# Lab notebook: an antibody Fv against the Gin inhibitor of sigma-G

The surface of interest lies at the start of the target chain, where greasy side chains sit beside cysteines and a few acids, together with a short tyrosine-bearing loop further along. The target is the inhibitor of sigma-G Gin, from Bacillota. The binder is an antibody Fv, a paired heavy and light variable domain.

Target sequence: MNIMCVSCCKENLSKDEIGVNKKLLGESVLEYYCINCLAEYLEVSVEDLEDKIEEFKEQGCTLFD

Starting design, the first incumbent: VH: QVQLVQSGAEVKKPGSSVKVSCKASGGTSRVLLSSWVRQAPGQGLEWMGWISPYNGKTNYAQKFQGRVIITADESSNTAYMELNSLKSEDTAVYYCAKLLMTYVYDDDDTDQESIWIWGQGTMVTVSS VL: DIVLTQTPLSLPVSLGDQASISCRSSQSLLDDDGNTYLHWYLQKPGQSPKLLIYKVSNLDSGVPDRFSGSGSGTDFTLKISRVEAEDLGVYFCSQFRAQGPQTFGAGTKLELK

Folding the sequences together gives this model.
Amino acid sequence: MNIMCVSCCKENLSKDEIGVNKKLLGESVLEYYCINCLAEYLEVSVEDLEDKIEEFKEQGCTLFD
Amino acid sequence: QVQLVQSGAEVKKPGSSVKVSCKASGGTSRVLLSSWVRQAPGQGLEWMGWISPYNGKTNYAQKFQGRVIITADESSNTAYMELNSLKSEDTAVYYCAKLLMTYVYDDDDTDQESIWIWGQGTMVTVSS
Amino acid sequence: DIVLTQTPLSLPVSLGDQASISCRSSQSLLDDDGNTYLHWYLQKPGQSPKLLIYKVSNLDSGVPDRFSGSGSGTDFTLKISRVEAEDLGVYFCSQFRAQGPQTFGAGTKLELK
Repeated sequence: MNIMCVSCCKENLSKDEIGVNKKLLGESVLEYYCINCLAEYLEVSVEDLEDKIEEFKEQGCTLFD
Repeated sequence: QVQLVQSGAEVKKPGSSVKVSCKASGGTSRVLLSSWVRQAPGQGLEWMGWISPYNGKTNYAQKFQGRVIITADESSNTAYMELNSLKSEDTAVYYCAKLLMTYVYDDDDTDQESIWIWGQGTMVTVSS
Repeated sequence: DIVLTQTPLSLPVSLGDQASISCRSSQSLLDDDGNTYLHWYLQKPGQSPKLLIYKVSNLDSGVPDRFSGSGSGTDFTLKISRVEAEDLGVYFCSQFRAQGPQTFGAGTKLELK
């Protein structure tokens, strides 16, 4: 399965990247951002997103690895 | 099916500028990048730069930095390349190429693919 | 900067011959997402370049299966099992990774002997 970043064209976004897009932008989104572009889009740091991903994983969310 | 149509051929004098347009029409694919590549007579392909329509970000080849300006108008699906301070060695065919995102349907999944498509080329002749 | 070196620069053939064109990259084109962003184009006389093969080995829609691509890392090959008249022209390898420069090889002219 290949999902691309619409901003920078990075291909093969990771499950975690796809998952954080769905959790933060909506589970039915059709356009995805890689973690770097998502951070830029949301005006946060990549580290903030990585922390959020770990929080979702700790909550048992199956959208993540 | 998406087609790219470029503006017509131009004859320019040294020191002047040229602005070439490239319009995408005929499809529903998303344009991820608009790139400009030129080809001097009998020579290979030379990348000039690209623009991302989503954020307006540009990347210019070092050779053209300071002489090229690439812009995009998302409302008309048109990208522009302006080359300033023209010299005789700028005589070339100027191509636009666009990176399109398409959906590839598998039996029970949807994937995305990117594909480059090219315009027909615009001959720019620089002569005194 | 990534440099793509094509060999040969000229490849004279007879129709029906096999043809093999090499592209060597100055850096590995394998991305950490697992993709290798090496592409092949054909430019016929008087026409714009047309995509043949993307990401090393994937044929673009409508490209005949007598074309194949292979390679990894820095070394890549395009092959034509039986050259037809419509295959004549100049072949370019190209690379593009997310938001970086595009790069083209110098081209290989496939022409009749």

Structures and binding outcomes here were all computed; nothing was measured. Residues prefixed H: or L: belong to the binder's heavy or light chain, numbered sequentially along each chain; residues without a prefix belong to the target. The surface comprises Met1 to Met4, Val6 to Glu11 and Leu30 to Tyr33, with Ile18 and Lys22 from helices. The starting design had no trustworthy modelled pose, so its contacts could not be described.

## First heavy loop and the light-chain loops

The first candidate carried H:L32F/H:L33D/L:Y37K, with two swaps in CDR-H1 and one in CDR-L1. The variant was predicted to lose affinity for the target, and the starting design stayed the incumbent. Two neighbouring leucines had become an aromatic ring and an acid, and a light-chain tyrosine had become a lysine. Neither version gave a reliable pose, so contacts could not explain the loss.

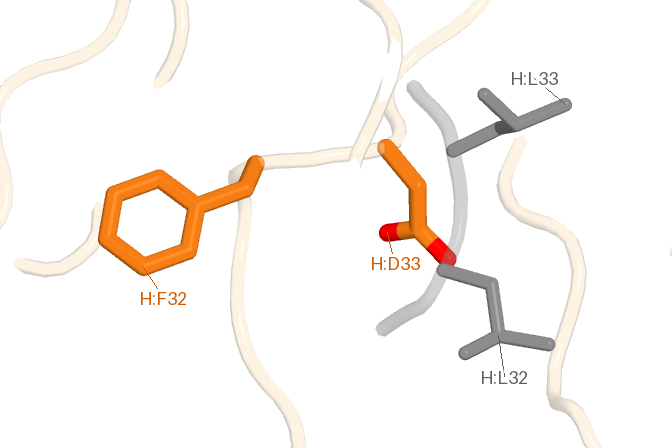
Close-up of H:L32F/H:L33D, with old side chains gray, new ones orange and target residues blue where drawn; here none is close enough to be drawn. The close-ups each come from a single predicted structure, whose polar contacts are dashed; the text counts only contacts that most of the models share.

The next candidate combined H:L99I/H:T110W in CDR-H3 with L:A98G in CDR-L3. After H:L99I/H:T110W/L:A98G, the binder was predicted to show a loss in affinity relative to the incumbent, so none of the swaps was kept. H:Trp110 was much bulkier than the threonine it replaced, while L:Gly98 gave up a methyl group. Without a dependable pose before or after, the cause stayed open.

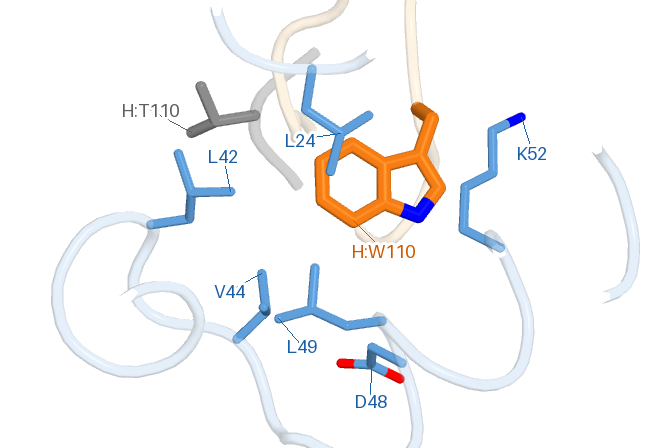
Close-up of H:T110W, with target residues Leu24, Leu42, Val44, Asp48, Leu49 and Lys52.

A single swap followed in CDR-L2: L:K55G. Predicted binding to the target, given L:K55G, dropped, and L:Lys55 was retained. The swap removed a long, positively charged side chain and left none in its place. What that lysine had been doing could not be read from the model, which was still uncertain on both sides.

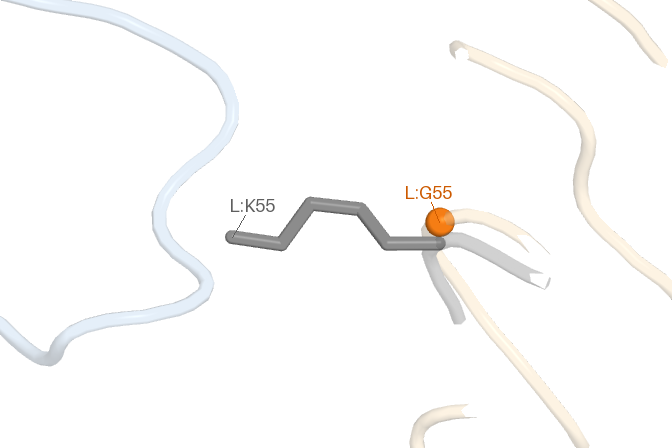
Close-up of L:K55G; no target residue is close enough to be drawn.

Another candidate joined H:R30I in CDR-H1 to L:D33H in CDR-L1 and L:A98K in CDR-L3. The H:R30I/L:D33H/L:A98K variant was predicted to lose affinity for the target, and the incumbent was unchanged. The swaps removed one positive charge, removed one negative charge and added a new positive one. No pose was firm enough to show which change mattered.

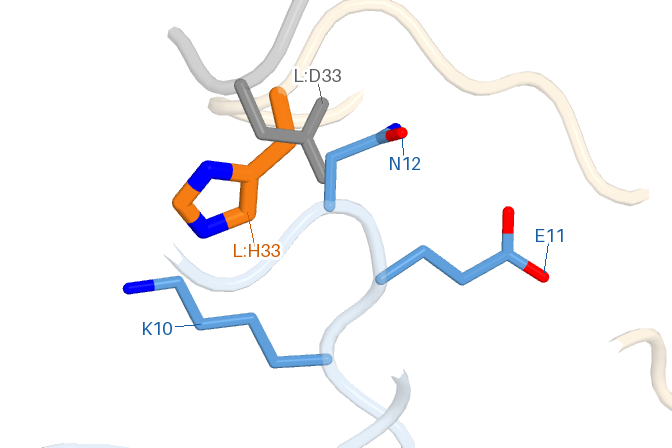
Close-up of L:D33H, with target residues Lys10, Glu11 and Asn12.

## Second and third heavy loops

H:Y54R in CDR-H2 was tried with H:Y103T/H:T110I in CDR-H3. After H:Y54R/H:Y103T/H:T110I, the binder was predicted to show a gain in affinity over the incumbent, and all three swaps were carried forward. Contacts could now be described: H:Arg54 lay against Val6 and hydrogen-bonded to Tyr33, and H:Ile110 packed against Ile3. H:Thr103 held no lasting contact. A greasy residue at 110 plausibly suited greasy Ile3, but the three swaps were not separated.

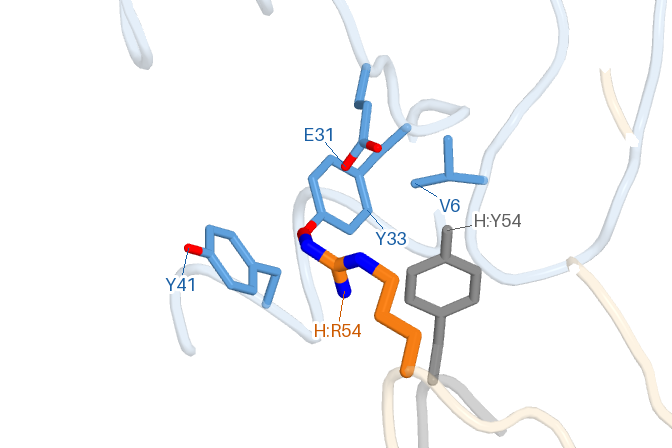
Close-up of H:Y54R, with target residues Val6, Glu31, Tyr33 and Tyr41.

## Around Glu31 and the cysteines

H:R30T in CDR-H1 was paired with H:D109E in CDR-H3. Predicted binding to the target, given H:R30T/H:D109E, rose, and both swaps were adopted. H:Arg30 had packed against Glu31 and formed a salt bridge with it; H:Thr30 made a hydrogen bond to it instead. Position 109 only grazed Met1 either way. The side chain of H:Ser52 gained a hydrogen bond to the backbone of Ser7, while H:Ser114 and L:Asp33 each lost one to Glu11. These mixed changes did not clearly explain the gain.

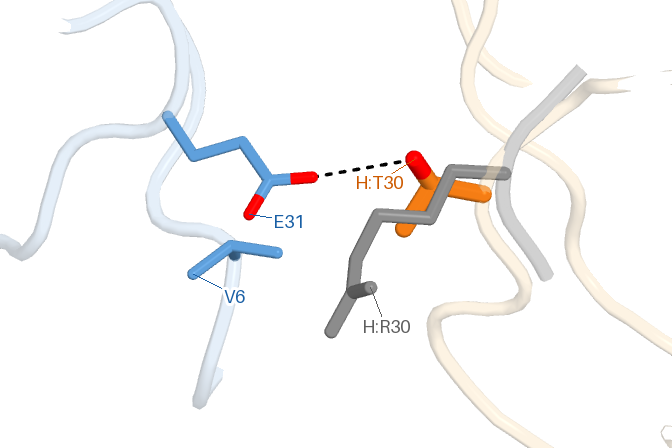
Close-up of H:R30T, with target residues Val6 and Glu31.

Position 30 was then changed alone, with H:T30H. The variant was predicted to lose affinity for the target, so H:Thr30 stayed. The hydrogen bond to Glu31 gave way to packing by the larger histidine, and the hydrogen bond from H:Ser52 to the backbone of Ser7 also disappeared. Losing two polar contacts probably contributed.

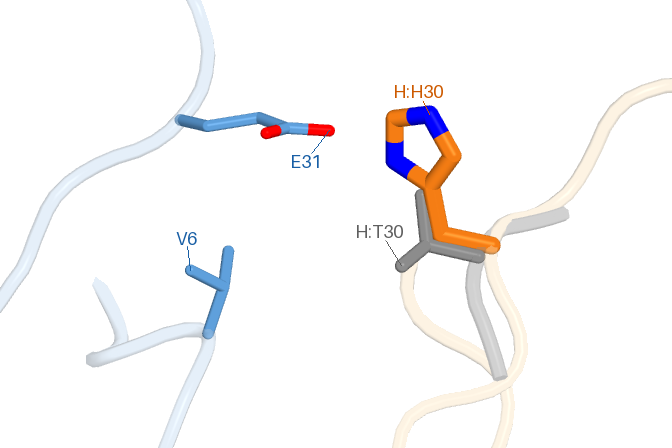
Close-up of H:T30H, with target residues Val6 and Glu31.

The next swap, H:S52M, was in CDR-H2. After H:S52M, the binder was predicted to show a gain in affinity over the incumbent, and H:Met52 was carried forward. The serine's hydrogen bond to the backbone of Ser7 was exchanged for packing on Cys8, while L:Gln99 ceased to pack there. The likely benefit was a larger, greasier side chain against the cysteine.

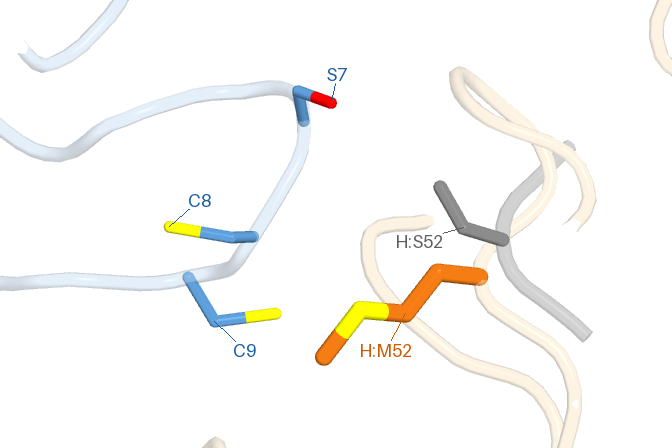
Close-up of H:S52M, with target residues Ser7, Cys8 and Cys9.

H:M52Y was tested alongside L:D33E in CDR-L1 and L:K55R in CDR-L2. Predicted binding to the target, given H:M52Y/L:D33E/L:K55R, stayed about level, and the incumbent was kept. H:Tyr52 packed on both Cys8 and Cys9, where methionine had covered only Cys8. L:Asp33 had sat close to like-charged Glu11, packed on Asn12 and hydrogen-bonded to it through its own backbone; L:Glu33 merely skimmed Lys10, Glu11 and Asn12. L:Arg55 lost the lysine's salt bridge with Glu11. Elsewhere, H:Arg54 gained a hydrogen bond to Tyr33 and H:Met101 packed on Val6. These gains and losses may have offset one another.

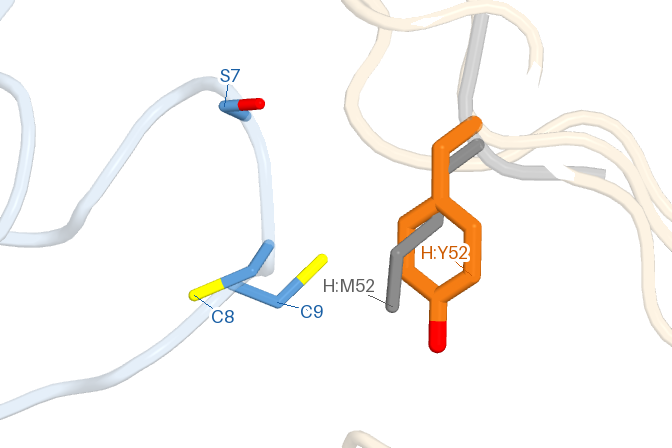
Close-up of H:M52Y, with target residues Ser7, Cys8 and Cys9.

## The Leu30 contact and the N-terminal strand

A lone CDR-H3 swap came next: H:Y105V. The variant was predicted to keep roughly the affinity of the incumbent, which retained H:Tyr105. Tyrosine and valine both touched Leu30 only lightly, though H:Ile110 gained packing on that leucine. The little-changed contact at position 105 was consistent with the flat result.

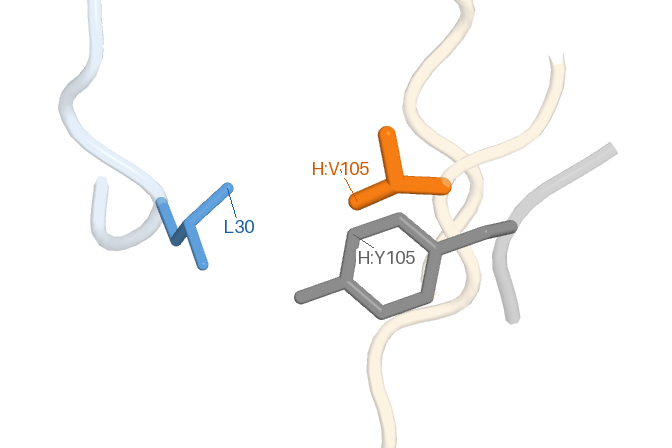
Close-up of H:Y105V, with target residue Leu30.

H:R54G in CDR-H2, H:Q112Y in CDR-H3 and L:Y37F in CDR-L1 were combined. After H:R54G/H:Q112Y/L:Y37F, the binder was predicted to show a large loss in affinity relative to the incumbent, and all three were dropped. H:Arg54 had packed on Val6 and Ser7 and formed a salt bridge with Glu31. H:Gln112 had hydrogen-bonded to Asn2 through its backbone, packed on Ile3 and Met4, and used its side chain to hydrogen-bond to the backbone of Met4 and Leu30. L:Tyr37 had packed on Glu11. The new model offered no reliable pose. Losing the arginine's charge opposite Glu31 may have hurt, but the shares could not be divided.

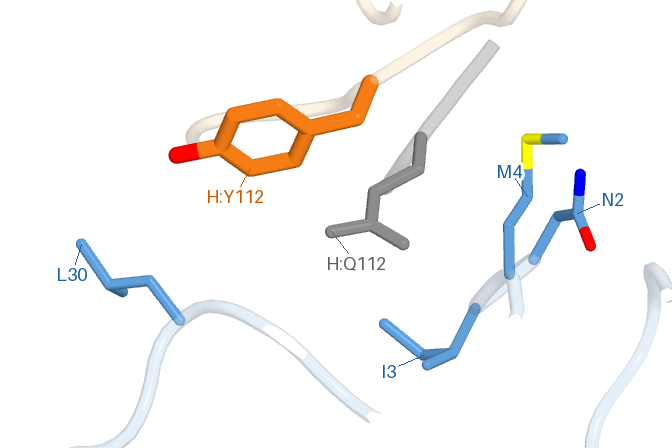
Close-up of H:Q112Y, with target residues Asn2, Ile3, Met4 and Leu30.

H:Q112Y returned with H:L33I in CDR-H1 and H:L99Y in CDR-H3. Predicted binding to the target, given H:L33I/H:L99Y/H:Q112Y, dropped sharply, and the incumbent stood. H:Leu33 had packed on Cys9, H:Leu99 had just reached it, and H:Gln112 had made the contacts described above. Again no dependable pose remained. Tyrosine at 112 was common to both steep losses, and its bulky ring may be a poor stand-in for glutamine's polar side chain, though neither candidate isolated it.

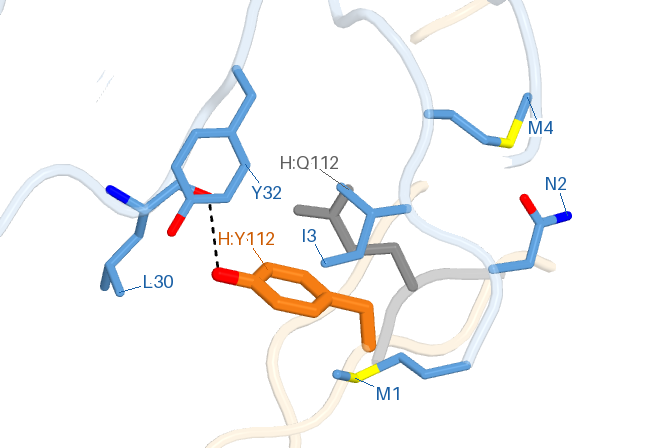
Close-up of H:Q112Y, with target residues Met1, Asn2, Ile3, Met4, Leu30 and Tyr32.

H:L33H in CDR-H1 and H:Y105V in CDR-H3 were joined by L:A98P in CDR-L3. The H:L33H/H:Y105V/L:A98P variant was predicted to gain affinity for the target, and all three swaps were carried forward. H:His33 kept the packing on Cys9, L:Pro98 packed there more firmly than alanine had, and H:Val105 now packed on Leu30. H:Arg54 gained a hydrogen bond to Tyr33, H:Leu99 packed on Met4, and the side chain of H:Thr103 hydrogen-bonded to the backbone of Leu30. In exchange, H:Met101 left Met4, and H:Asp111 and H:Gln112 each lost a hydrogen bond to the backbone of Asn2. Fuller nonpolar cover may have helped; since H:Y105V had been neutral alone, the gain could not simply be assigned to it.

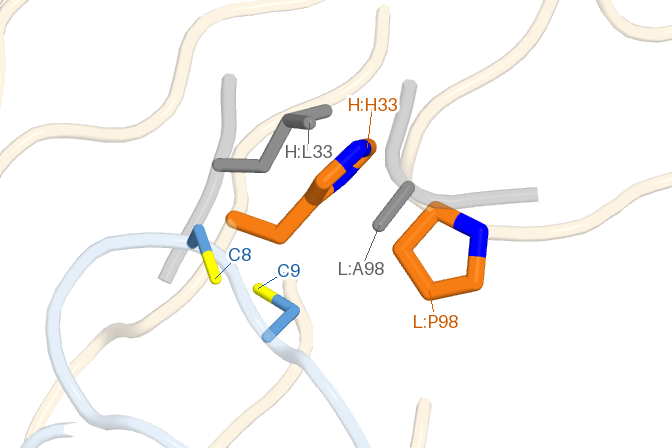
Close-up of L:A98P/H:L33H, with target residues Cys8 and Cys9.

H:I110M altered CDR-H3 alone. After H:I110M, the binder was predicted to show approximate parity in affinity with the incumbent, which kept H:Ile110. Isoleucine had packed on Met1, Ile3, Lys22 and Tyr32; methionine packed only on Tyr32. The narrower contact would suggest a cost, so the contacts did not explain the level result.

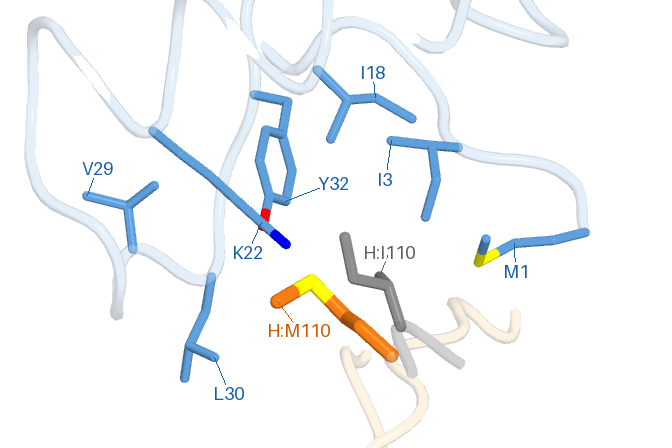
Close-up of H:I110M, with target residues Met1, Ile3, Ile18, Lys22, Val29, Leu30 and Tyr32.

Another single CDR-H3 swap was H:T103D. Predicted binding to the target, given H:T103D, dropped, and threonine stayed. H:Thr103 had packed on Leu30 and hydrogen-bonded to its backbone; H:Asp103 held no lasting contact. The side chain of H:Gln112 gained a hydrogen bond to the Leu30 backbone, but H:Ile110 left Met1, Ile3 and Lys22. A charged acid was probably a poor match for greasy Leu30.

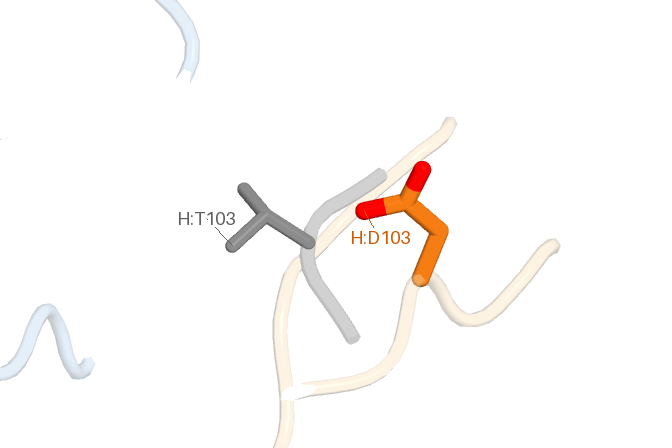
Close-up of H:T103D; no target residue is close enough to be drawn.

## Ser7 and the arginine at position 54

H:L32V in CDR-H1, H:N55A in CDR-H2 and H:T103S in CDR-H3 were tried together. The H:L32V/H:N55A/H:T103S variant was predicted to lose affinity for the target, and none was adopted. H:Leu32 had packed on Met4 and Val6; valine packed on Val6 and Cys9. H:Asn55 had hydrogen-bonded to both the side chain and backbone of Ser7, whereas alanine only brushed it. H:Ser103 preserved threonine's contacts with Leu30. H:Met101 gained packing on Val6, and H:Ile110 lost Met1 and Lys22. The missing polar contacts at Ser7 were a plausible, unisolated cause.

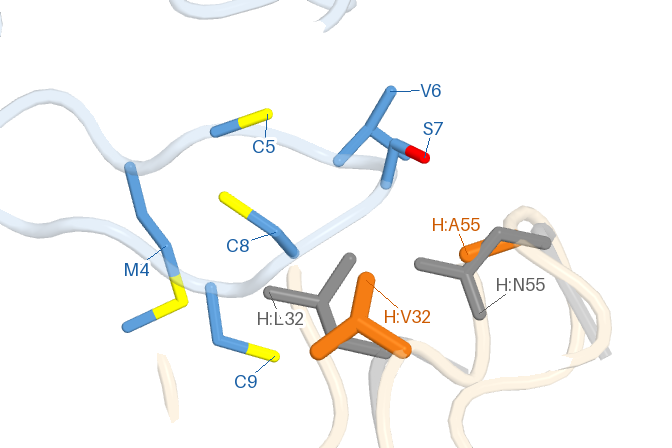
Close-up of H:L32V/H:N55A, with target residues Met4, Cys5, Val6, Ser7, Cys8 and Cys9.

H:R54N in CDR-H2 was combined with H:T103W/H:D111N in CDR-H3. After H:R54N/H:T103W/H:D111N, the binder was predicted to show a large loss in affinity relative to the incumbent, which was retained. H:Arg54 had packed on Val6 and Ser7, formed a salt bridge with Glu31 and hydrogen-bonded to Tyr33; H:Asn54 kept only a hydrogen bond to the backbone of Val6. H:Trp103 still packed on Leu30 but lost the hydrogen bond. H:Asn111 packed on Met1, H:Met101 reached Glu31, and H:Ile110 left Met1, Ile3 and Lys22. Loss of the salt bridge probably contributed, alongside the other changes.

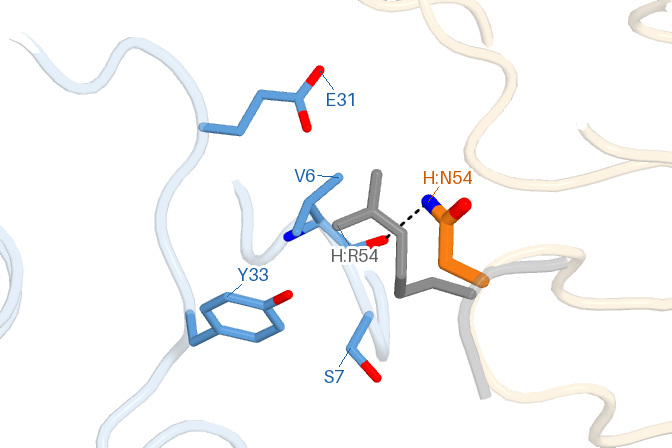
Close-up of H:R54N, with target residues Val6, Ser7, Glu31 and Tyr33.

H:R54D then changed that position alone. Predicted binding to the target, given H:R54D, dropped, and H:Arg54 stayed. Aspartate still packed on Val6 and Ser7 and hydrogen-bonded to Ser7, but the contacts with Glu31 and Tyr33 were gone. H:Leu99 moved its packing from Met4 to Cys9, H:Asp111 and H:Gln112 regained hydrogen bonds to the backbone of Asn2, and H:Ile110 left Met1 and Lys22. A negative charge could not replace arginine's attraction to acidic Glu31, the likeliest reason for the loss.

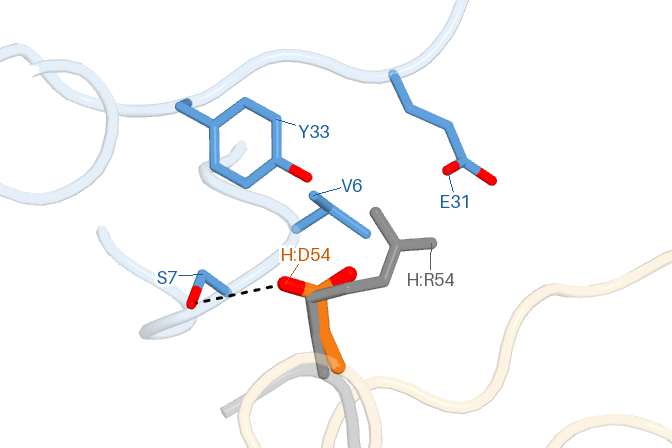
Close-up of H:R54D, with target residues Val6, Ser7, Glu31 and Tyr33.

## The finished interface

The overall best was the candidate that brought in H:L33H/H:Y105V/L:A98P on top of the earlier adopted swaps. Its predicted affinity was far better than the starting design's, and its modelled interface was confident.

Final design: VH: QVQLVQSGAEVKKPGSSVKVSCKASGGTSTVLHSSWVRQAPGQGLEWMGWIMPRNGKTNYAQKFQGRVIITADESSNTAYMELNSLKSEDTAVYYCAKLLMTTVVDDDEIDQESIWIWGQGTMVTVSS VL: DIVLTQTPLSLPVSLGDQASISCRSSQSLLDDDGNTYLHWYLQKPGQSPKLLIYKVSNLDSGVPDRFSGSGSGTDFTLKISRVEAEDLGVYFCSQFRPQGPQTFGAGTKLELK

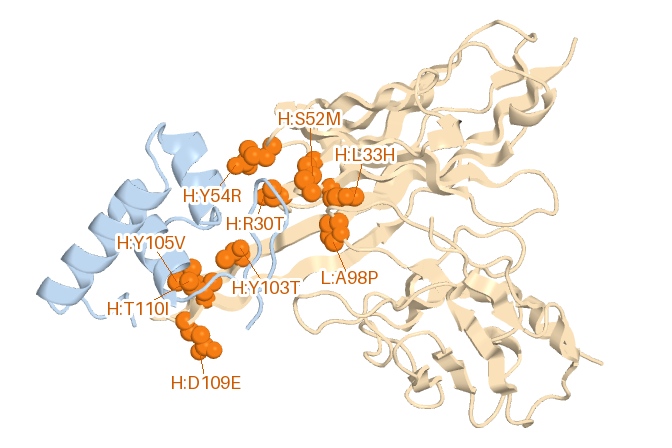
The whole final complex, with the target pale blue, the binder pale orange and the side chains that differ from the start shown as orange spheres.

## What this target wants from a binder

The predictions favored a positive charge facing Glu31. H:Arg54 was the best-supported choice: aspartate lost affinity alone, and glycine and asparagine appeared in steeply losing combinations. Nearby, H:Thr30 was favored over histidine in a direct test; its advantage over arginine came with another swap.

Around the cysteines, they favored nonpolar cover. H:Met52 outdid serine by itself, and tyrosine looked tolerable in a mixed candidate. H:His33 and L:Pro98 both packed on Cys9, but their separate merits were unresolved. Beside them, H:Asn55 supplied polar contacts to Ser7 that seem worth keeping.

At Leu30, a small side chain able to both pack and hydrogen-bond suited position 103; aspartate is best avoided. Position 105 accepted valine or tyrosine, and position 110 isoleucine or methionine, with little predicted difference. H:Gln112 reached the N-terminal strand through polar and packing contacts, and tyrosine there deserves caution. In the light chain, L:Lys55 offered a salt bridge to Glu11, and removing its side chain was unfavorable even in the starting design, although no clear pose explained why.